Client: The target is PTS sugar transporter subunit IIA from Leptotrichiaceae: MKKITDYLKVETVNLNLEAKDKKAVLKELFEQLQNSSEITDKSKCYEDLLEREKLGSTGIGEGFAIPHAKSDFVKELIMTVGISKNPIEYDAVDGKPVNIFFMFLSPNELSQEYLILLAKISRFIREPNFKSELLSAKSKEEIAEILLSKEED

The starting nanobody is: QVQLVESGGGLVQAGGSLRLSCAASESLFNLYTLGWFRQAPGPEREFVATILGDGGLIYYRNSVKGRFTISRDNAKNTVYLQMNNMKPEDTAVYYCAAGDDIIGRRAEQYEYWGQGTQVTVSS

Computed backbone of the complex, before any changes:
């Protein structure tokens, strides 16, 4: 069974997002992944991400967002993480700004795998120290270690 | 074959309570976001409540917060909507739905739908 860290492009993780609003952060996060070999058309894949976000904010509360899309222009399920020191207004479901972003891009045919991954993240978000652990991480590799540790609970 | 089957609808007096049930296929129940929508006379199905997977993410329409509770029984592959302090404006056909988006609050984000169950709140 694949681990969450098997989807994470660790080298792309950004501990210091510079974007200041929702549109800018979606672009900055996508740019973290856009050169991954799994993406077959950057422009079309990004368009799919924006179209999904138009259906309703992916800000899930508690300072987290999970921008995501299914796309014909990505070959495998991939994920990146972005952390902003300054909270970003993201129209989240609880009306609060967002510091931590998990972005997922998936082929359309991997719906079950994609949903399993998203459900794992939603479980971690409910754990009381998860946010503070991520905000305190000093390296991209530490982000991966935190996620692996939470999955093994 | 995927299925969603609602039950528990009926007539209730204002201020009363009613519990809806949605029996779901195992594959839908374990992997999909499950939710309740409702449709009064008119074209739109409006979001009521949604629950993801093991019950970790739950969202409600603002007008039902504090009155309605969505829950799940994993042994029976069933999702419930407990409706308390019901009001005439809660009168609608209630639908159980399953979708592949973790925070789907729009009807077009839901791929599978039950047949609906009528709920009528008398004044």
């Amino acid at each position: 069974m694949k681990k969450i860290t098997d989807y994470l492009k660790v080298e792309t993780v950004n501990l210091n997002l510079e974007a200041k609003d929702k549109k800018a952060v979606l672009k900055e996060l996508f740019e973290q992944l856009q050169n991954s070999s799994e993406i077959t058309d950057k422009s079309k894949c990004y368009e799919d991400l924006l179209e999904r976000e138009k259906l309703g904010s992916t800000g899930i509360g508690e300072g987290f967002a999970i921008p995501h899309a299914k796309s014909d222009f990505v070959k495998e399920l991939i994920m990146t993480v972005g952390i902003s020191k300054n909270p970003i207004e993201y129209d989240a479901v609880d009306g609060k700004p967002v510091n931590i972003f998990f972005m997922f891009l998936s082929p359309n045919e991997l719906s079950q795998e994609y949903l399993i991954l998203l459900a794992k993240i939603s479980r971690f978000i409910r754990e009381p120290n998860f946010k503070s652990e991520l905000l305190s991480a000093k390296s991209k590799e530490e982000i991966a270690e935190i996620l692996l540790s939470k999955e093994e609970d | 074959q995927v299925q969603l089957v609602e039950s528990g609808g009926g007539l209730v007096q204002a201020g009363g309570s009613l519990r809806l049930s949605c029996a779901a296929s195992e594959s839908l129940f374990n992997l999909y976001t499950l939710g309740w929508f409702r449709q009064a006379p008119g074209p739109e199905r409006e979001f009521v409540a949604t629950i993801l997977g093991d019950g970790g993410l739950i969202y409600y329409r603002n007008s039902v917060k504090g009155r309605f509770t969505i829950s799940r029984d994993n042994a029976k592959n069933t999702v419930y909507l407990q409706m308390n302090n019901m009001k005439p404006e809660d009168t609608a056909v209630y639908y159980c739905a399953a979708g592949d988006d973790i925070i789907g609050r729009r009807a077009e984000q839901y791929e599978y739908w039950g047949q609906g169950t009528q709920v009528t709140v008398s004044s």

Consultant: Every structure and outcome here is a computed prediction, not a laboratory measurement.

Client: Numbering each chain sequentially, how does the nanobody fare with Leu52Pro and Tyr59Phe?

Consultant: It comes out ahead in the prediction and becomes the baseline. Binder position 52 gives up faint contact with target Ala119 and Ser122. Lacking a hydroxyl, Phe59 loses the hydrogen bond to the target's Ile60 backbone but stays against its Val93. New contacts elsewhere, with target Leu115, Ile60 and His68, may outweigh these losses.

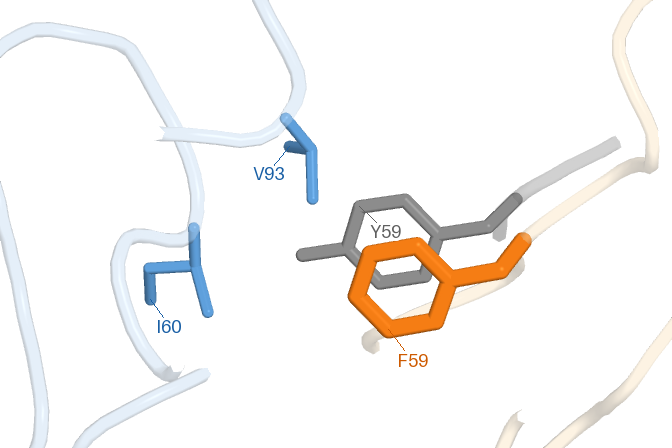
Tyr59Phe near target Ile60 and Val93, with the old side chain gray, the new one orange and target residues blue. Only one of the repeated predictions is pictured each time, with dashes for its possible hydrogen bonds; the text follows the consensus of the predictions, so the two can differ.

Client: What about Leu57Pro with Arg105Lys?

Consultant: That variant falls behind the baseline. Binder Leu57 rests against target Ile60, whereas proline only brushes target Ser122 and Arg126. Lysine also lacks arginine's hydrogen bond to the target's Ser57 backbone. Either loss could matter.

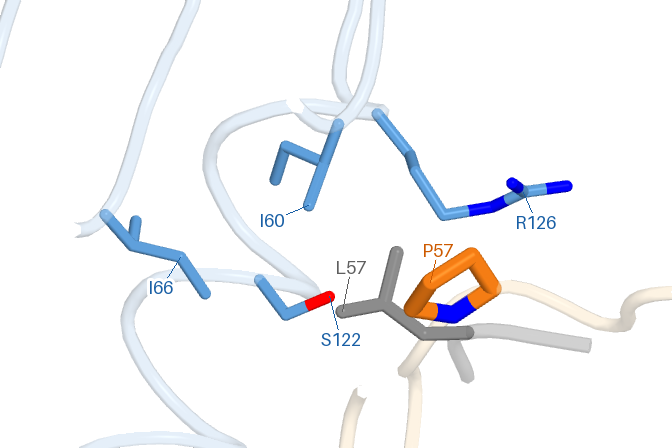
Leu57Pro with target Ile60, Ser122 and Arg126.

Client: And Ile102Pro with Ile103Leu?

Consultant: They come out about level, so the baseline stays. Leucine covers the same target residues as isoleucine (Thr58, Ile60, Ile66 and His68), suggesting that this patch accepts either nonpolar shape. Proline keeps target Leu118 but loses Ile66.

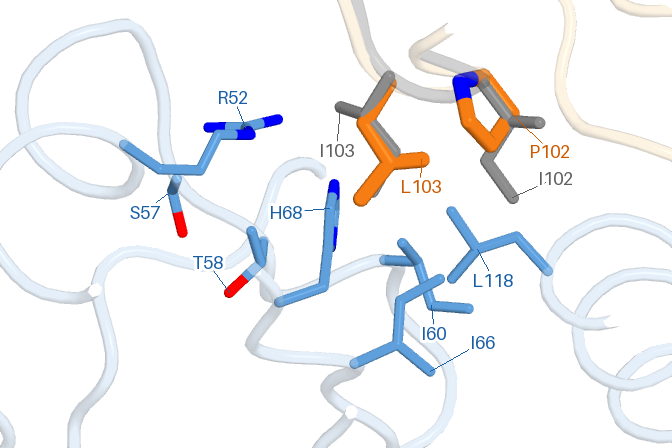
Ile102Pro and Ile103Leu with target Thr58, Ile60, Ile66, His68 and Leu118.

Client: How do Ile103Gly and Arg105Val do?

Consultant: They land far behind. Glycine has no side chain to cover the target patch around Ile60 and Ile66, and valine loses the bond to target Ser57. Uncovering that largely nonpolar surface is probably costly, though the edits are not separated.

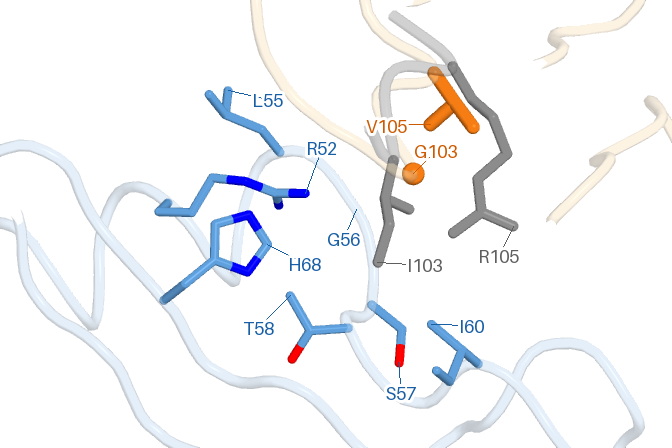
Ile103Gly and Arg105Val with target Ser57, Thr58, Ile60 and His68.

Client: What happens with Pro52Phe and Ile102Pro?

Consultant: This variant comes out far ahead, and both edits join the baseline. Binder Pro52 has no stable contact, but phenylalanine lies against Leu115, Leu118 and Ala119, the nonpolar face of a target helix. Binder Pro102 trades target Ile66 for His68 while retaining Leu118. Burying the ring is a plausible source of the gain, but neither edit appears alone.

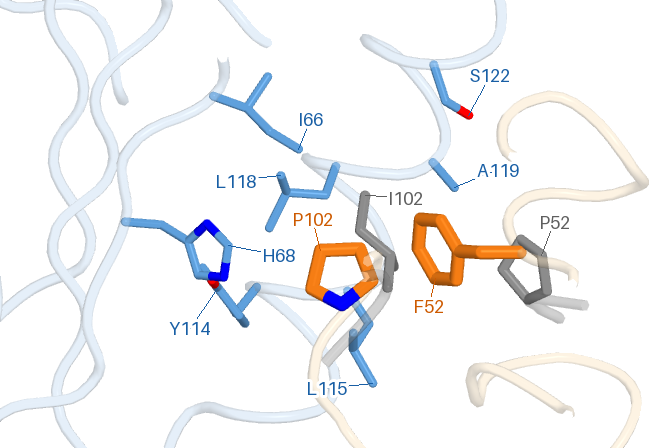
Pro52Phe and Ile102Pro with target His68, Leu115, Leu118 and Ala119.

Client: Where do Leu31Met and Asp54Glu stand?

Consultant: Behind the new baseline. Methionine keeps target Gln112 but exchanges Leu115 for Ile116, perhaps a poorer fit along the helix. Neither acid at binder position 54 makes a lasting contact, so the contacts say little about that edit.

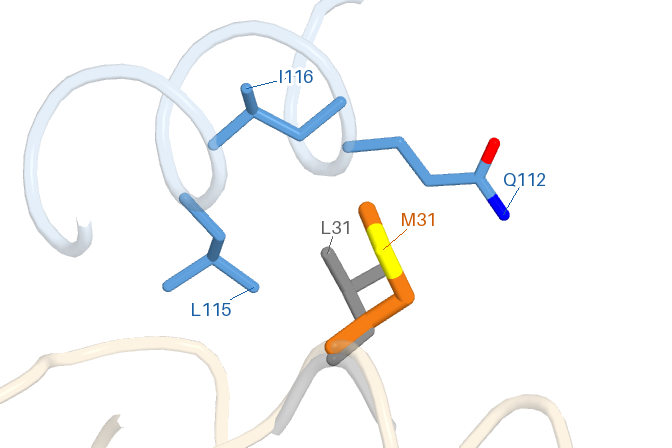
Leu31Met with target Gln112, Leu115 and Ile116.

Client: What about Asp101Gly and Arg106His?

Consultant: The prediction puts them far behind. Binder Asp101 forms a salt bridge with target Arg52 and a hydrogen bond with target His68, and glycine forfeits both. Histidine stays against target Leu55 and adds a bond to its backbone, so the missing carboxylate seems the likelier cause.

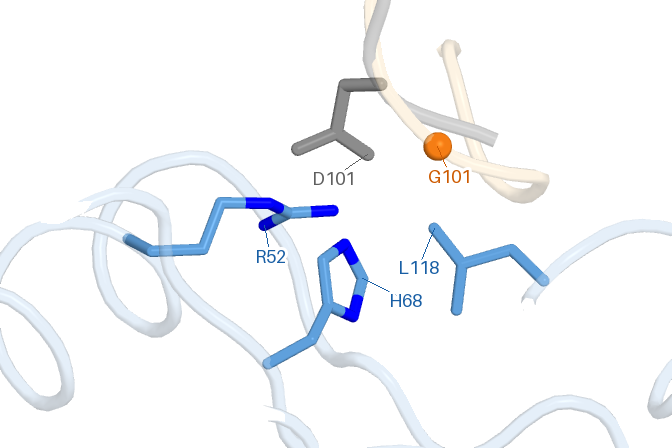
Asp101Gly with target Arg52, His68 and Leu118.

Client: And Leu31Pro with Asp100Tyr?

Consultant: That pair comes out behind. Tyrosine lies against target Ser111 and Leu115, but loses aspartate's salt bridge to target Lys70 and hydrogen bond to Ser111. Proline swaps target Gln112 for Ile116. Added bulk may be a poor substitute for a matched charge.

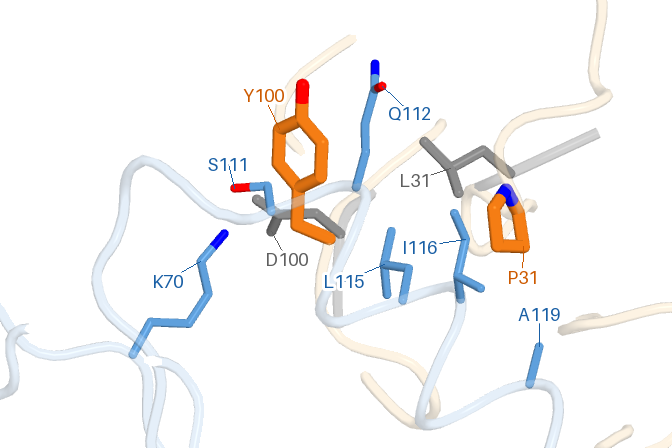
Leu31Pro and Asp100Tyr with target Lys70, Ser111, Gln112 and Leu115.

Client: How do Asp101Ser and Gln109Lys fare?

Consultant: They fall far behind, and the nanobody cannot be placed reliably, leaving its new contacts unknown. Serine lacks the charge that pairs with target Arg52, while lysine adds a positive charge where glutamine meets target Leu55. Both could be unfavorable.

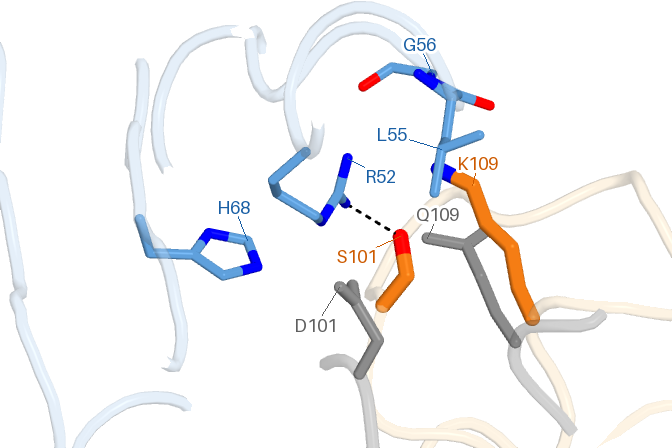
Asp101Ser and Gln109Lys with target Arg52, Leu55 and His68.

Client: What do Phe52Leu and Gly55Asp give?

Consultant: A variant that sits behind the baseline. Leucine reaches only target Ala119, letting go of Leu115 and Leu118. The new aspartate forms a salt bridge with target Arg123, which apparently cannot make up for the reduced nonpolar coverage.

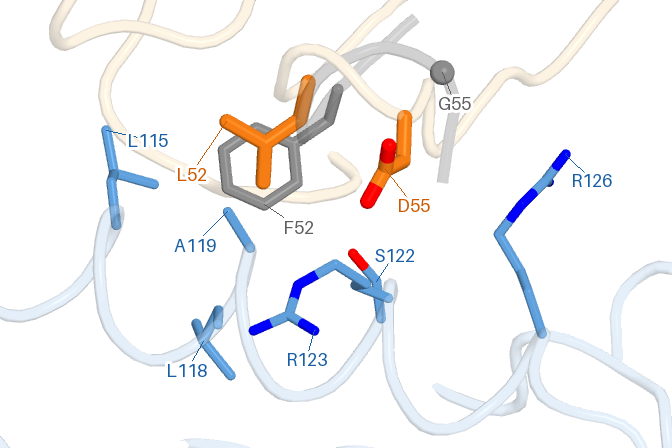
Phe52Leu and Gly55Asp with target Leu115, Leu118, Ala119 and Arg123.

Client: And Tyr32Ser with Arg106Val?

Consultant: These come out behind. Serine loses tyrosine's light touch on target Leu115, while valine preserves contact with target Leu55. Elsewhere, binder Leu31 leaves target Leu115 and binder Pro102 leaves target His68, so the cost may be indirect.

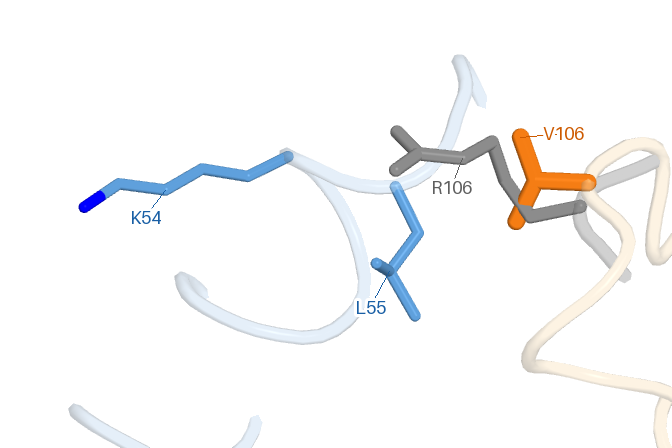
Arg106Val with target Lys54 and Leu55.

Client: What happens with Gly55Arg and Ile103Gln?

Consultant: The variant ends up far behind. Glutamine hydrogen-bonds to the target's His68 and Thr58 backbone but loses its Ile66, and binder Arg55 bonds through its backbone to target Arg126. Those bonds may not repay burying a polar amide in a largely nonpolar patch, or bringing arginine near the target's own arginines.

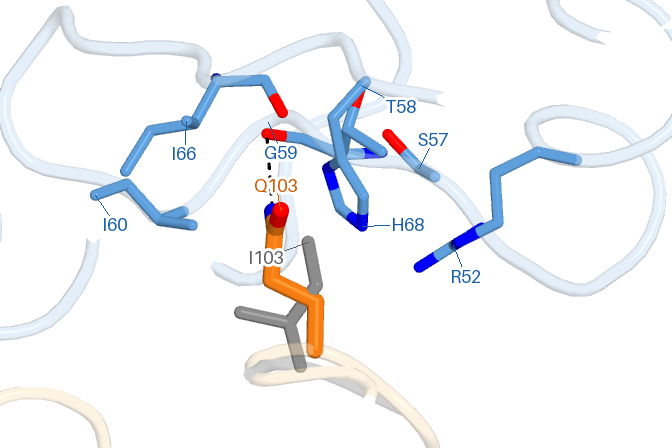
Ile103Gln with target Thr58, Ile60, Ile66 and His68.

Client: How about Leu31His and Arg105Phe?

Consultant: They come out far behind, and the nanobody shifts on the target. Histidine loses target Gln112 and Leu115. Phenylalanine exchanges the bond to target Ser57 for contact with Ile60 and Val93. Binder Phe52 also slips off target Leu118 and Ala119, suggesting that the new position sacrifices the fit against the helix.

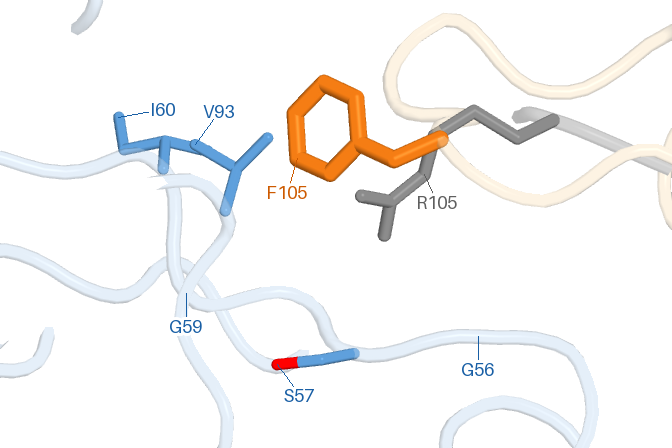
Arg105Phe with target Ser57, Ile60 and Val93.

Client: Where do Asp100Pro and Glu108Asp land?

Consultant: Behind in the prediction. Proline reproduces neither the salt bridge to target Lys70 nor the hydrogen bond to target Ser111, again suggesting that an acid suits this spot. Shortening binder Glu108 removes only a marginal contact with target Leu55.

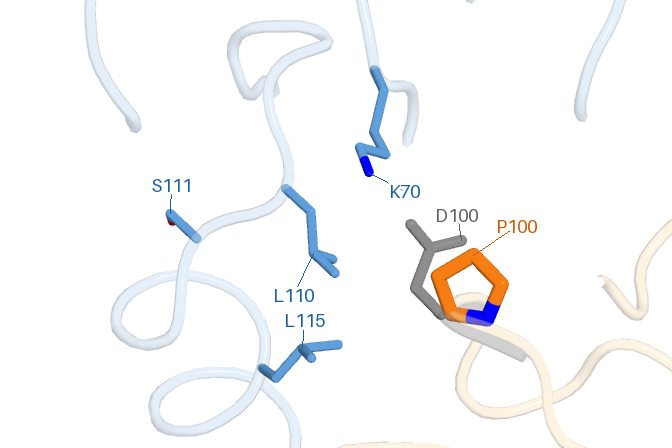
Asp100Pro with target Lys70, Ser111 and Leu115.

Client: And Gly53Ile with Arg105Thr?

Consultant: This pair falls behind. Isoleucine settles against target Ala119, and binder Asp54 gains polar contacts with target Ser122 and Arg126. However, threonine loses the bond to target Ser57, and binder Leu31 loses target Leu115, which may outweigh the gains.

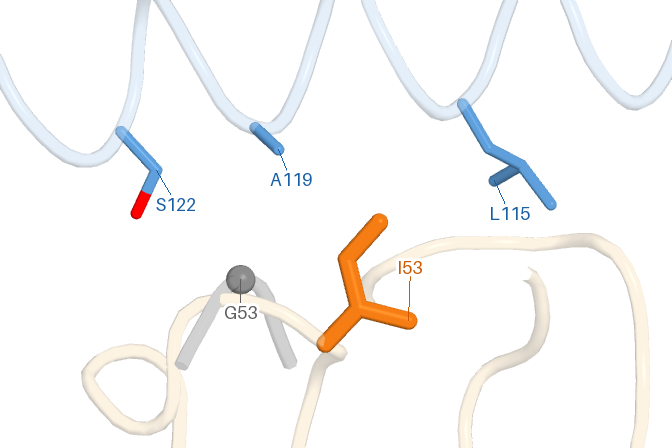
Gly53Ile with target Leu115, Ala119 and Ser122.

Client: What about Gly56Lys and Phe59Leu?

Consultant: They come out roughly even, leaving the baseline unchanged. Lysine lies along target Ser122 and Arg126, and its backbone bonds to the latter. Leucine retains target Val93 but loses Ile60. Gain and loss may cancel, or both may be minor.

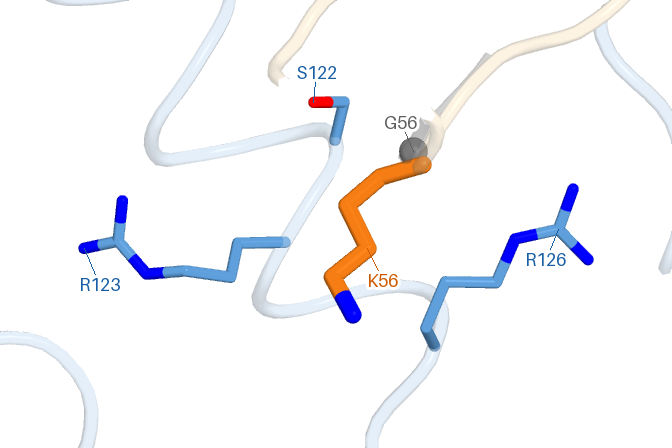
Gly56Lys with target Ser122, Arg123 and Arg126.

Client: How do Phe52Tyr and Arg105Tyr do?

Consultant: The prediction places them far behind. Binder Tyr52 keeps the ring's contacts and adds hydrogen bonds to the target backbone at Leu115 and Ala119. Binder Tyr105 meets target Gly56 and Val93 but loses the Ser57 bond. That loss, or a hydroxyl buried against a nonpolar helix face, could be responsible.

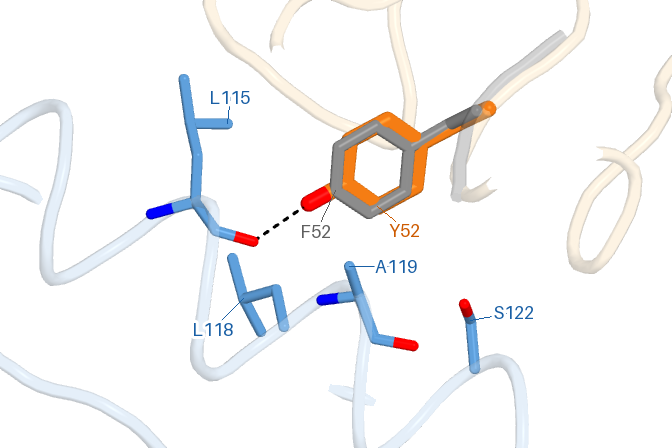
Phe52Tyr with target Leu115, Leu118 and Ala119.

Client: And Phe52Trp with Gly56Asp?

Consultant: That variant comes out far behind. Tryptophan touches the same target residues as phenylalanine, aspartate only grazes target Arg126, and binder Pro102 loses target His68. The bigger ring may disturb the fit, but the contacts do not explain so large a drop.

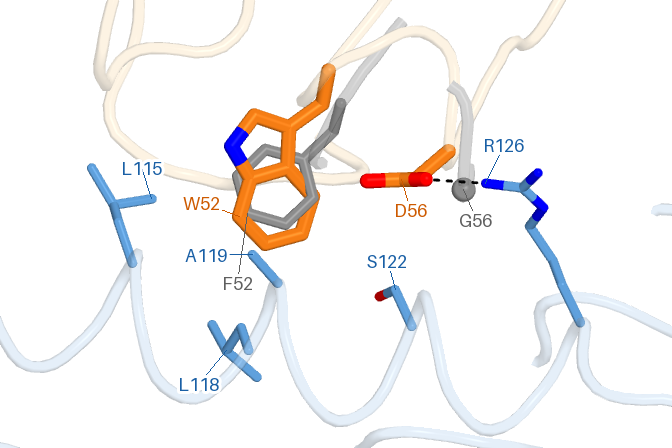
Phe52Trp and Gly56Asp with target Leu115, Leu118, Ala119 and Arg126.

Client: Which design is best overall?

Consultant: The one carrying Leu52Phe (by way of proline), Tyr59Phe and Ile102Pro. It comes out far ahead of the start, with a confidently predicted interface: QVQLVESGGGLVQAGGSLRLSCAASESLFNLYTLGWFRQAPGPEREFVATIFGDGGLIFYRNSVKGRFTISRDNAKNTVYLQMNNMKPEDTAVYYCAAGDDPIGRRAEQYEYWGQGTQVTVSS

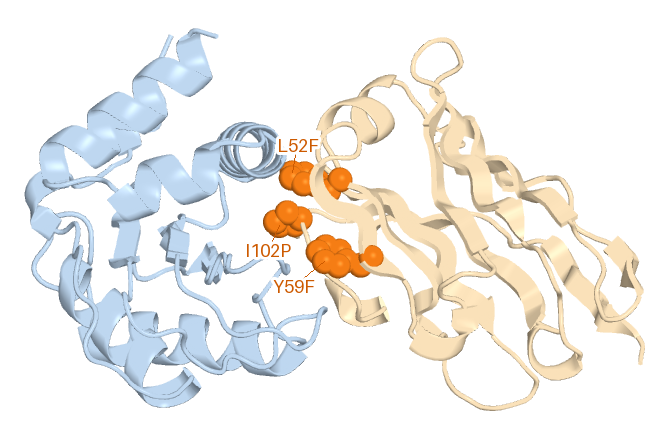
The final complex, with the target pale blue, the binder pale orange and the side chains that differ from the start as orange spheres.

Client: So what does this target want from a binder?

Consultant: The edits come in pairs, so individual roles are inferred. The predictions favor well-fitted nonpolar side chains on two patches: binder Phe52 in CDR2 against target Leu115, Leu118 and Ala119, and binder Ile103, or perhaps leucine, in CDR3 against target Thr58, Ile60, Ile66 and His68. Binder Leu31, Phe59 and Pro102 extend that coverage.

They also favor specific polar partners: binder Asp101 for target Arg52 and His68, binder Asp100 for target Lys70 and Ser111, and binder Arg105 for the target's Ser57 backbone.

They disfavor variants that replace those aspartates or that arginine, put glycine or glutamine at binder position 103, or exchange binder Phe52 for leucine, tyrosine or tryptophan. Extra hydrogen bonds or salt bridges do not rescue the variants that disturb these positions.